Researcher: The target is a glutathione transferase from a flowering plant: MTESRAITAYIAQEYADKGAQLVYTTGKHLPTYLIWLEVEAHHFNPASSPLVWEQYYKPIMGIPQDTAAIEEHETKLAKVLDVYEKRLAESKYLAGDNFTLADLHHLPNISALMGTPSKKLVAARPHVSKWVADITSRPAWAKVLALQNQK

The starting design is an 89-residue minibinder: DEDLLEKYFSFFTAFFILIEVLADNPVDPDGGGNPEIKEFIEILKEGFRLMREFFREYRENRGNEEAREELREDLEEDLREVFRRIRER

The predicted pose of the binder on its target:
Amino acid sequence: MTESRAITAYIAQEYADKGAQLVYTTGKHLPTYLIWLEVEAHHFNPASSPLVWEQYYKPIMGIPQDTAAIEEHETKLAKVLDVYEKRLAESKYLAGDNFTLADLHHLPNISALMGTPSKKLVAARPHVSKWVADITSRPAWAKVLALQNQK
Amino acid sequence: DEDLLEKYFSFFTAFFILIEVLADNPVDPDGGGNPEIKEFIEILKEGFRLMREFFREYRENRGNEEAREELREDLEEDLREVFRRIRER
């Protein structure tokens, strides 16, 4: 949903002056930040979301998986992650030296994928692996995971 | 339908991560947090509660496609309302 990313961007900007700097609004990093927001929305999400649906949600819901869809989207995601591997060899985070919304938007799908066989695509790419380990180790993510699993 | 539910699940997860990052901000000297942040957290907790209930009920109704379809429709309606509350903020 395009609206969802607009909402997160709006809130991150409203709170930028309270210490949690998740956006660039000016400066040399702004163009790269905007680019990687678009790459997530138009390349990473379409390649990864079907894998999350087939391998994470369907098992929880007791629905049989579609192996052809999994194969198709693993191929697509691998190509996307090759681009990420090159970028992350040159930069700590996608937009630069700081964790931003451009990285944060990956967490739902990346975290779910790491619980599926598709984690092999991350493991095959050292710089992507390091980045995934970094963003999934954040305390805020640990809090969300606790609430998702709360009974 | 399935694609829509996955998009809601993904959005609520991403939004919750953002809110928790903002809630961990050390700039809040009162220790009570921003009231808007607390309200967002409560709305999101309800969204996750609805999804947890859905997963349990859906699995319990294996083989009953009519019940499963009703569960999906009910969840979609409930999550649309949760999303609307977030947008109105």
């Amino acid at each position: 949903m395009t609206e969802s990313r607009a909402i997160t961007a709006y809130i991150a900007q409203e709170y930028a002056d309270k210490g949690a700097q998740l956006v660039y609004t000016t400066g040399k990093h702004l163009p790269t930040y905007l680019i990687w927001l678009e790459v997530e929305a138009h390349h990473f999400n379409p390649a990864s979301s079907p894998l999350v649906w087939e391998q994470y949600y369907k098992p929880i819901m007791g629905i049989p998986q579609d192996t052809a869809a999994i194969e198709e989207h693993e191929t697509k995601l691998a190509k996307v992650l090759d681009v990420y591997e090159k970028r992350l060899a040159e930069s700590k985070y996608l937009a630069g030296d700081n964790f931003t919304l451009a990285d944060l938007h990956h967490l739902p799908n990346i975290s779910a994928l790491m619980g599926t066989p598709s984690k092999k695509l991350v493991a095959a790419r050292p710089h992507v692996s390091k980045w995934v380990a970094d963003i999934t180790s954040r305390p805020a993510w640990a809090k969300v995971l606790a609430l998702q699993n709360q009974k | 339908d399935e694609d829509l539910l996955e998009k809601y699940f993904s959005f609520f997860t991403a939004f919750f991560i953002l809110i928790e990052v903002l809630a961990d901000n050390p700039v809040d000297p009162d220790g009570g947090g921003n009231p808007e942040i607390k309200e967002f957290i409560e709305i999101l907790k309800e969204g996750f509660r609805l999804m947890r209930e859905f997963f349990r009920e859906y699995r319990e109704n294996r083989g009953n496609e009519e019940a499963r379809e009703e569960l999906r429709e009910d969840l979609e309606e409930d999550l649309r309302e949760v999303f609307r509350r977030i947008r109105e903020r």

Where does it sit?

Modeller: All structures and outcomes here are computed, with no experiment behind them. Binder helix 1 lies across a largely hydrophobic surface that includes target I7, I11, L104, L107, P108, W141 and V144. Helix 2 reaches target Y15, Y57, I60, M61 and L147, while helix 3 meets target E3 and I7. Each step is compared with the working design, and its mutations carry forward only if they improve on it.

Researcher: Binder E2, in a loop, rests against target W53. Is binding gained or reduced with E to D at position 2?

Modeller: Neither; predicted binding is unchanged. D2 still meets target W53, so the shorter acid seems to serve equally well.

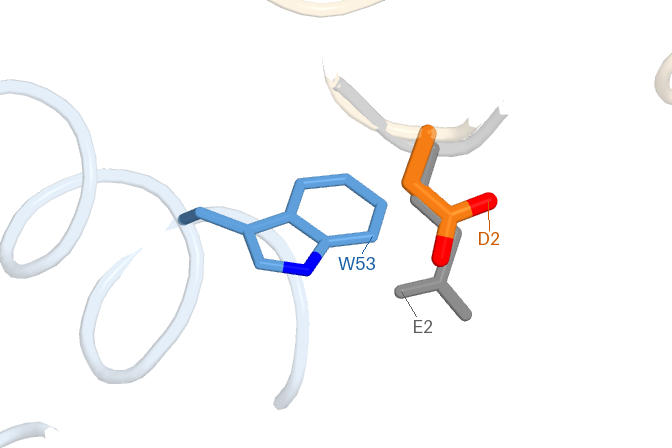
E to D at position 2 beside target W53, with the old side chain gray, the new one orange and target residues blue. Only one of the repeated predictions is pictured each time, with dashes for its possible hydrogen bonds; the discussion ignores those that don't recur across predictions.

Researcher: In helix 1, binder I17 nestles among target L104, L107, P108, W141 and V144. Could I to L at position 17 cost some grip?

Modeller: No, the modelled grip stays as before. L17 trades target P108 for A140 and keeps the rest. The pocket apparently accepts either hydrophobic isomer.

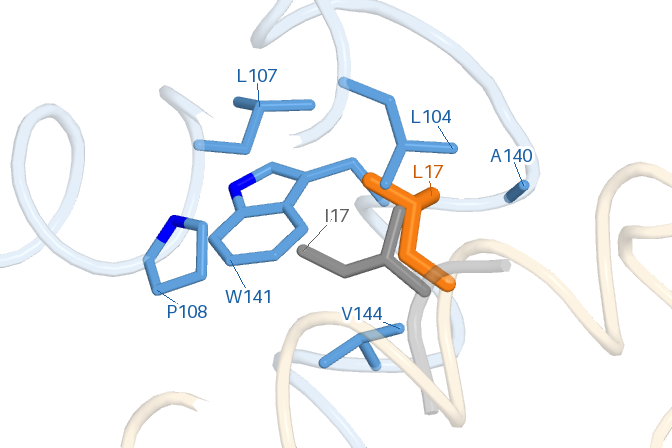
I to L at position 17 among target L104, L107, W141 and V144.

Researcher: Binder K7 in helix 1 touches target M1, and binder F40 in helix 2 touches target I11. Give a verdict on K to V at position 7 with F to Y at position 40: tighter, looser or the same?

Modeller: The same, by prediction. V7 keeps target M1, while Y40 only grazes target I11, suggesting some latitude at these contacts.

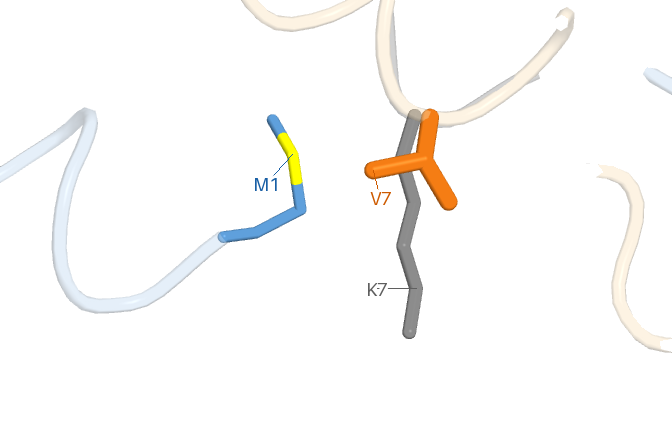
K to V at position 7 beside target M1.

Researcher: Binder V21 in helix 1 contacts target L22 and A140; binder F48 in helix 2 contacts target Q148. Does V to I at position 21 with F to T at position 48 outperform the working design?

Modeller: No, predicted performance is on par. I21 just brushes target A20 and L22. T48 still reaches target Q148, so that contact seems not to need a ring.

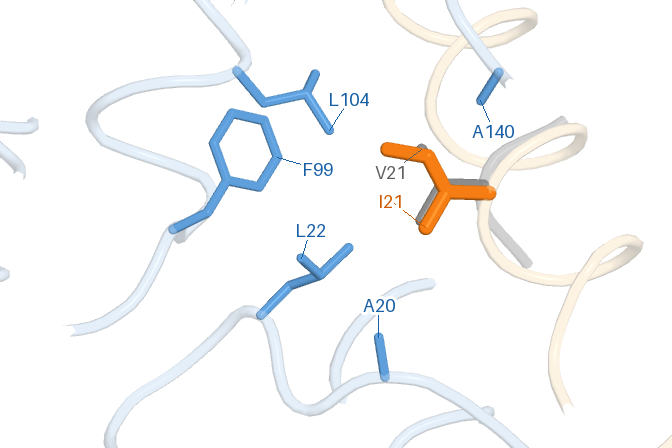
V to I at position 21 near target A20, L22 and A140.

Researcher: Binder S10 skims target P108 and N109, binder E20 lies against target A140 and K143, and binder R59 hydrogen-bonds to the target backbone at P59 and I60. Take S to D at position 10, E to F at position 20 and R to W at position 59: a help, a hindrance or neither?

Modeller: A predicted hindrance. The binder cannot be placed reliably, so there are no new contacts to explain the loss.

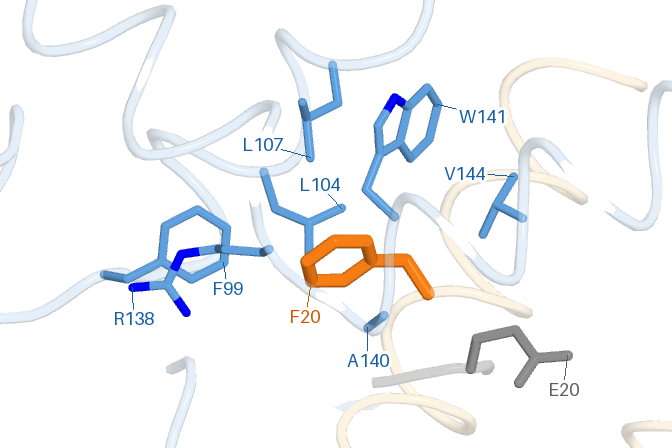
E to F at position 20, with target F99, R138, A140 and W141.

Researcher: Binder R59 makes those backbone bonds from helix 2, and binder F83 in helix 3 covers target E3 and I7. Is binding gained or reduced with R to H at position 59 and F to H at position 83?

Modeller: Neither, as computed. H59 meets target M61, and H83 has no stable contact. The binder shifts, bringing its L5 against target Y57 and its E6 against target M1, which may offset the losses.

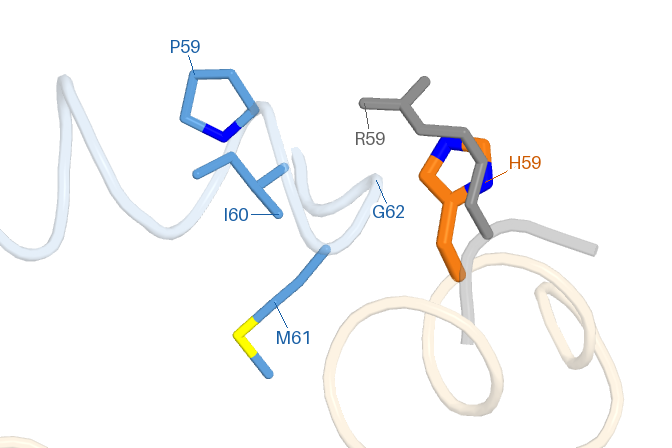
R to H at position 59 near target P59, I60 and M61.

Researcher: Binder F48 leans on target Q148. Could F to H at position 48 loosen the grip?

Modeller: No, the predicted grip holds level. H48 hydrogen-bonds to the target backbone at L147 and Q148, but the binder moves and its F9 leaves target Y57. Gains and losses may cancel.

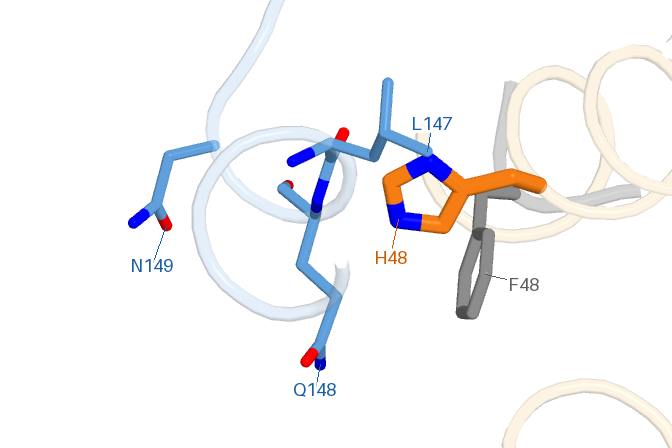
F to H at position 48 beside target L147, Q148 and N149.

Researcher: Binder R52 in helix 2 hydrogen-bonds to the target backbone at L147 and Q150; binder R87 in helix 3 forms a salt bridge with target E3. Tighter, looser or the same with R to D at position 52 and R to E at position 87?

Modeller: The same in the model. D52 only brushes target Q148 and Q150, and E87 grazes target I7. The lost polar bonds may contribute little, perhaps because water competes for them.

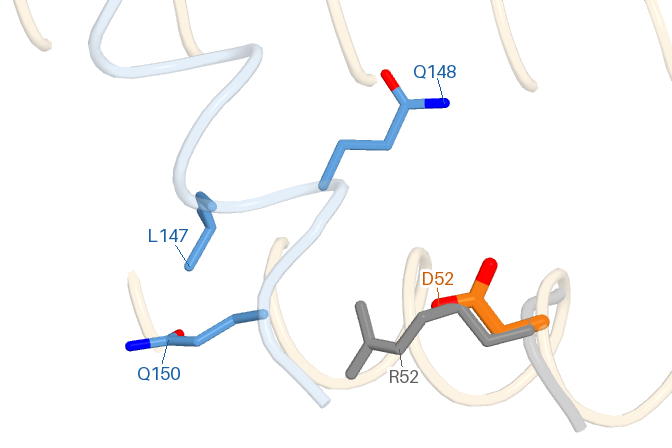
R to D at position 52 near target L147, Q148 and Q150.

Researcher: Binder A14 in helix 1 lightly touches target L104 and P108, as the binder's loop residue V27 does target K18 and G19. Does A to E at position 14 with V to T at position 27 beat the working design?

Modeller: No, they are predicted to be on par, so the starting design stays. T27 makes no lasting contact. Binder E14 meets target H105 and P108 and forms a salt bridge with target R5, but repulsion from nearby target E40 may cancel the benefit.

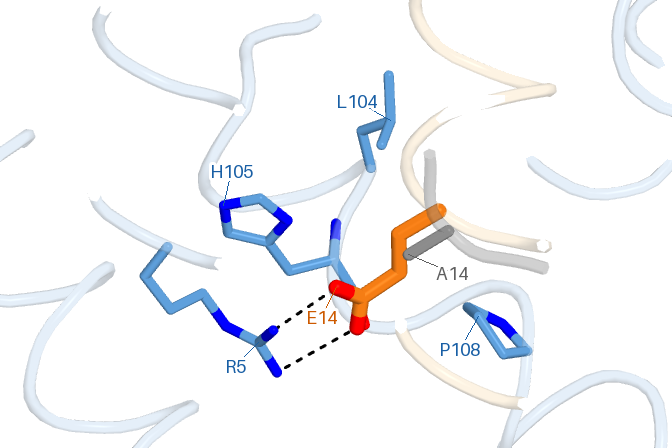
A to E at position 14 among target R5, L104, H105 and P108.

Researcher: Binder E6 in helix 1 lies against target W53 and Y57. Is E to Q at position 6 a help, a hindrance or neither?

Modeller: A help to predicted binding, and it joins the working design. Q6 keeps both aromatic contacts and hydrogen-bonds to the backbone of target S49. An amide can donate a hydrogen bond where a carboxylate cannot, and is probably easier to bury beside rings.

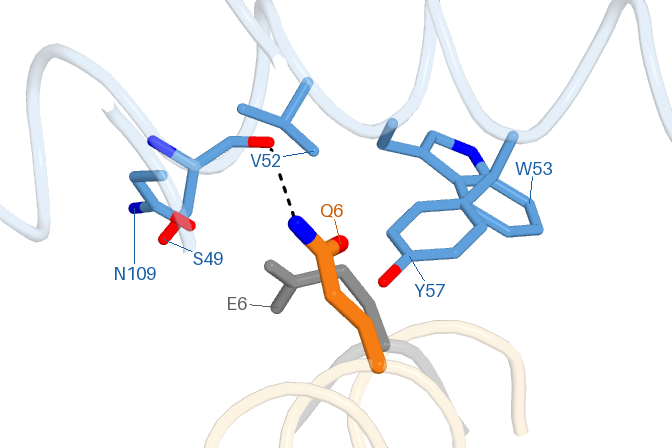
E to Q at position 6 near target S49, W53 and Y57.

Researcher: Binder T13 in helix 1 sits against target P108 and W141. Is binding gained or reduced with T to S at position 13?

Modeller: Reduced, by prediction, although S13 keeps both neighbours and hydrogen-bonds to target Q148. Threonine's extra methyl probably fills this hydrophobic spot better.

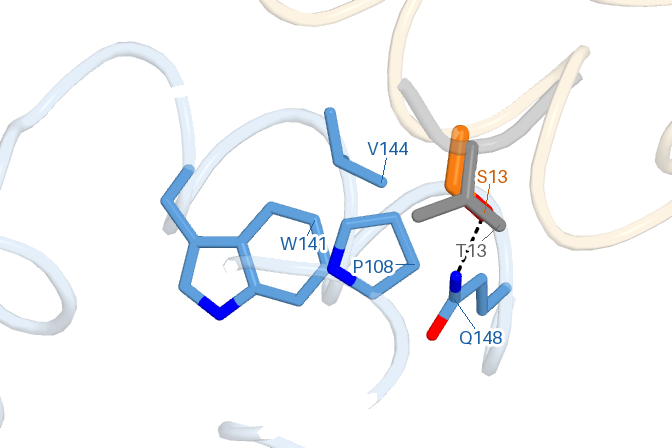
T to S at position 13 among target P108, W141 and Q148.

Researcher: Binder V21 now touches target L22, while binder G33, in a loop, has no stable partner. Could V to I at position 21 with G to K at position 33 cost some grip?

Modeller: No, the modelled grip tightens, and both mutations are kept. I21 meets target A140, K33 has no stable partner either, and binder E2 gains a hydrogen bond to target S49. The cause is unclear, since I21 brought no gain in its earlier pairing and K33 is not tested alone.

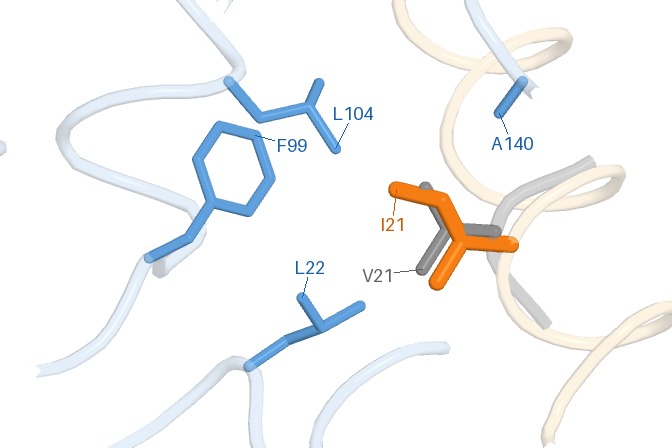
V to I at position 21 near target L22, F99, L104 and A140.

Researcher: In helix 1, binder F9 meets target Y57, and binder I17 contacts target L104, L107, W141 and V144. What is the verdict on F to K at position 9 with I to G at position 17?

Modeller: Far looser, as predicted. The binder shifts, K9 hydrogen-bonds to target N109, and G17 scarcely reaches target L22 and L104. Glycine likely empties the pocket and weakens the helix, though losing the F9 ring may also matter.

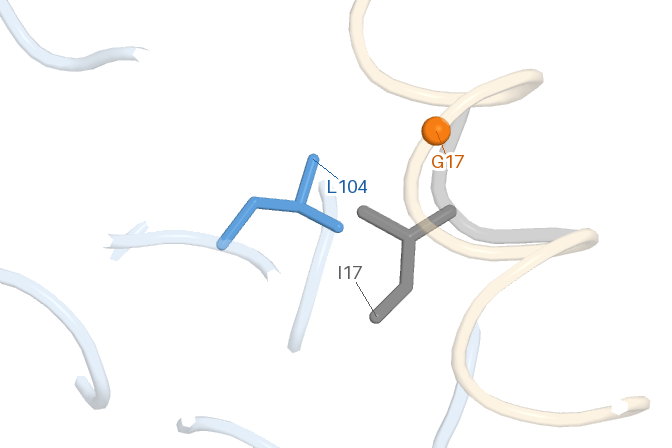
I to G at position 17 near target L104, with the old binder laid onto the new pose.

Researcher: Also in helix 1, binder F16 covers target V144 and L147, and binder E20 touches target A140 and forms a salt bridge with target K143. Does F to R at position 16 with E to R at position 20 outperform the working design?

Modeller: No, it is predicted to underperform by a wide margin, with no dependable placement. Plausibly, one arginine spoils hydrophobic packing and the other repels target K143, but their effects cannot be separated.

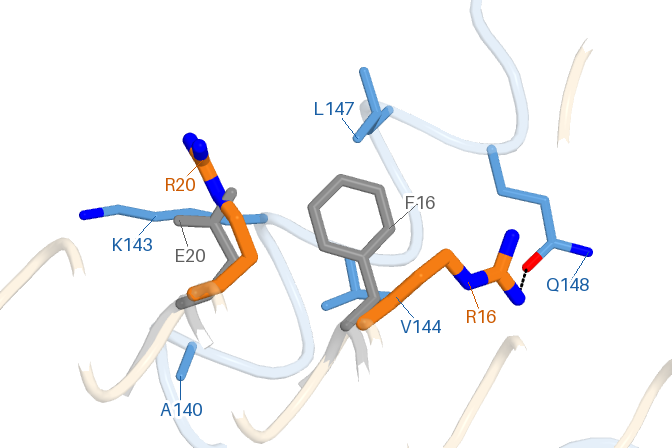
F to R at position 16 and E to R at position 20, with target A140, K143, V144 and L147.

Researcher: Binder I21 touches target A140, and binder F55 in helix 2 rests on target Y57, I60 and M61. Does I to V at position 21 with F to H at position 55 help or hinder?

Modeller: It greatly hinders predicted binding. V21 touches target L22 and A140, and H55 keeps all three neighbours. A polar ring may suit that oily patch poorly, though reverting position 21 could contribute.

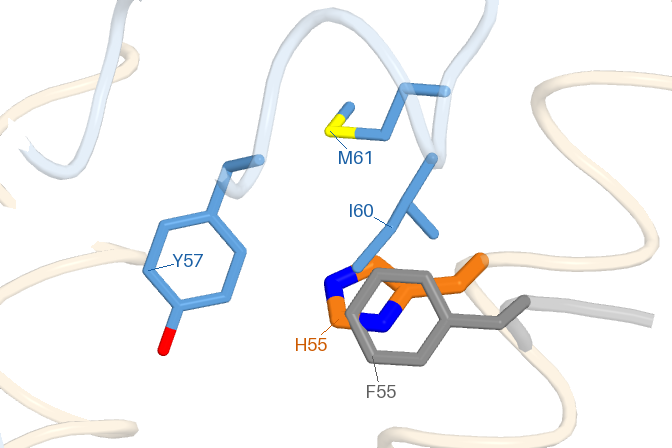
F to H at position 55 beside target Y57, I60 and M61.

Researcher: Binder I17 still sits among target L104, L107, W141 and V144. Is binding gained or reduced with I to V at position 17?

Modeller: Gained, in the prediction, and V17 is carried forward. It keeps those neighbours, and binder S10 settles against target P108. A slightly smaller hydrophobic side chain may let the helix seat better while still occupying the pocket.

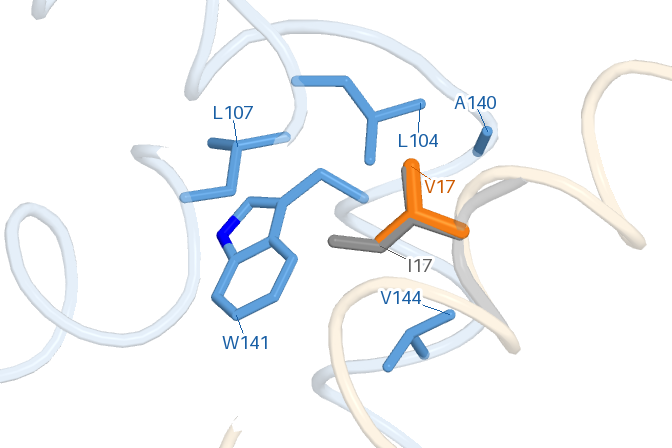
I to V at position 17 among target L104, L107, W141 and V144.

Researcher: Binder L18 in helix 1 contacts target T8, I11 and A12; binder Y58 in helix 2 contacts target M61. Could L to V at position 18 with Y to F at position 58 weaken the grip?

Modeller: Yes, the computed grip loosens. V18 trades target I11 and A12 for target L22 and L104, while F58 keeps target M61. Leucine's reach may be missed, but so may tyrosine's hydroxyl.

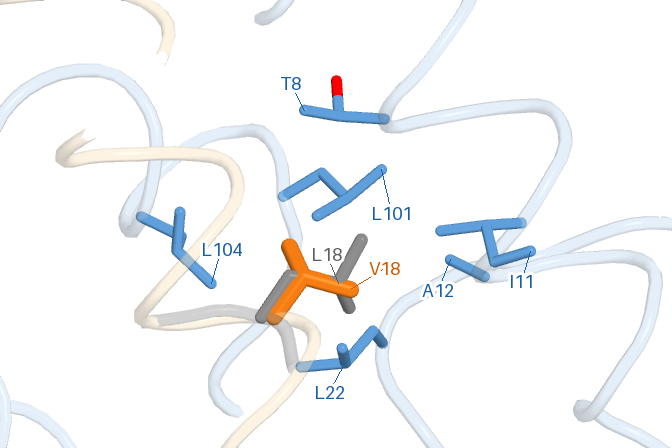
L to V at position 18 among target T8, I11, A12, L22 and L104.

Researcher: The binder's loop residue D3 has no regular contact. Binder E36 in helix 2 hydrogen-bonds to target Y15 near the like-charged target E14, and binder Y58 touches target M61. Tighter, looser or the same with D to Q at position 3, E to K at position 36 and Y to W at position 58?

Modeller: Tighter, by prediction, and all three enter the working design. Q3 grazes target W53, K36 forms a salt bridge with target E14, and W58 lies against target M61 and hydrogen-bonds to its backbone. Turning repulsion into attraction is a plausible reason, though no mutation is isolated.

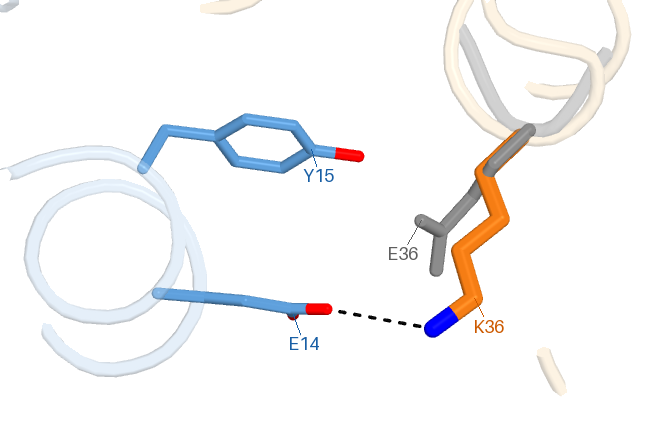
E to K at position 36 beside target E14 and Y15.

Researcher: Binder S10 touches target P108, binder F16 covers target V144 and L147, and binder F40 meets target I11. Does combining S to N at position 10, F to M at position 16 and F to M at position 40 outperform the working design?

Modeller: No, it underperforms in the model. N10 adds a hydrogen bond to target N109 and M16 keeps its neighbours, but M40 loses hold of target I11. Flexible methionines may replace the rings poorly, or asparagine may crowd its site.

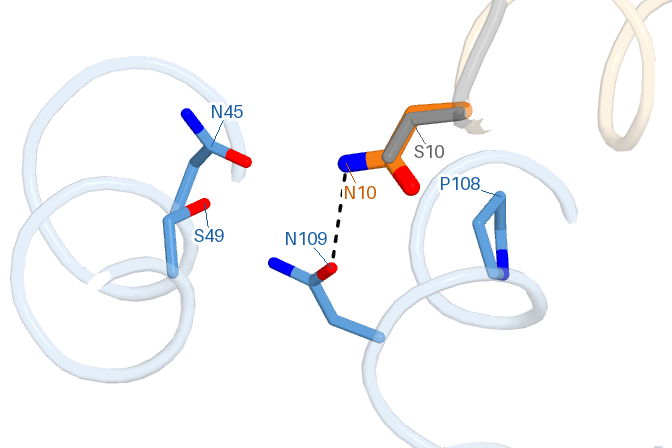
S to N at position 10 near target S49, P108 and N109.

Researcher: Which design comes out best overall?

Modeller: The one carrying Q3, Q6, V17, I21, K33, K36 and W58. It is predicted to bind far better than the start, with a confidently modelled interface: DEQLLQKYFSFFTAFFVLIEILADNPVDPDGGKNPKIKEFIEILKEGFRLMREFFREWRENRGNEEAREELREDLEEDLREVFRRIRER

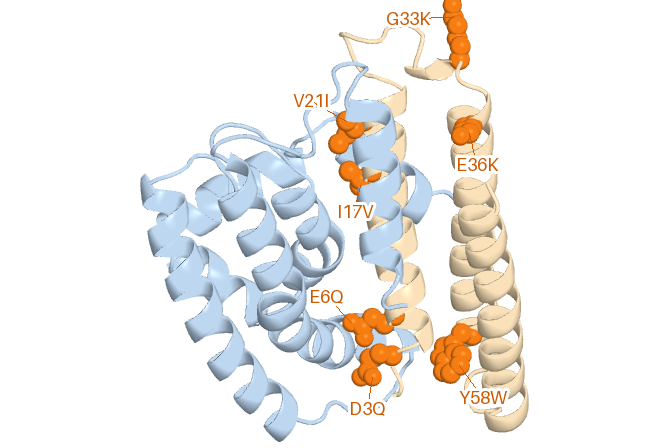
The final complex, with the target pale blue, the binder pale orange and side chains that differ from the start as orange spheres.

Researcher: What does this target want from a binder?

Modeller: The predictions favor a largely hydrophobic face on helix 1. Single mutations give the clearest preferences: a neutral amide at position 6 beside target S49, W53 and Y57, threonine over serine at 13 against target P108 and W141, and compact valine at 17 among target L104, L107, W141 and V144.

Less certainly, from combined mutations, they favor phenylalanine at binder positions 9, 16 and 55, leucine at 18, isoleucine at 21 and tryptophan at 58 against target M61. They also favor complementary charges, with an acid at 20 facing target K143 and lysine at 36 facing target E14.

They argue against emptying the pocket at binder position 17, putting charged or polar groups in place of those phenylalanines, and giving up the acid at 20. Binder positions 2, 7, 48, 52, 83 and 87 appear more forgiving, and an extra hydrogen bond or salt bridge does not by itself ensure better predicted binding.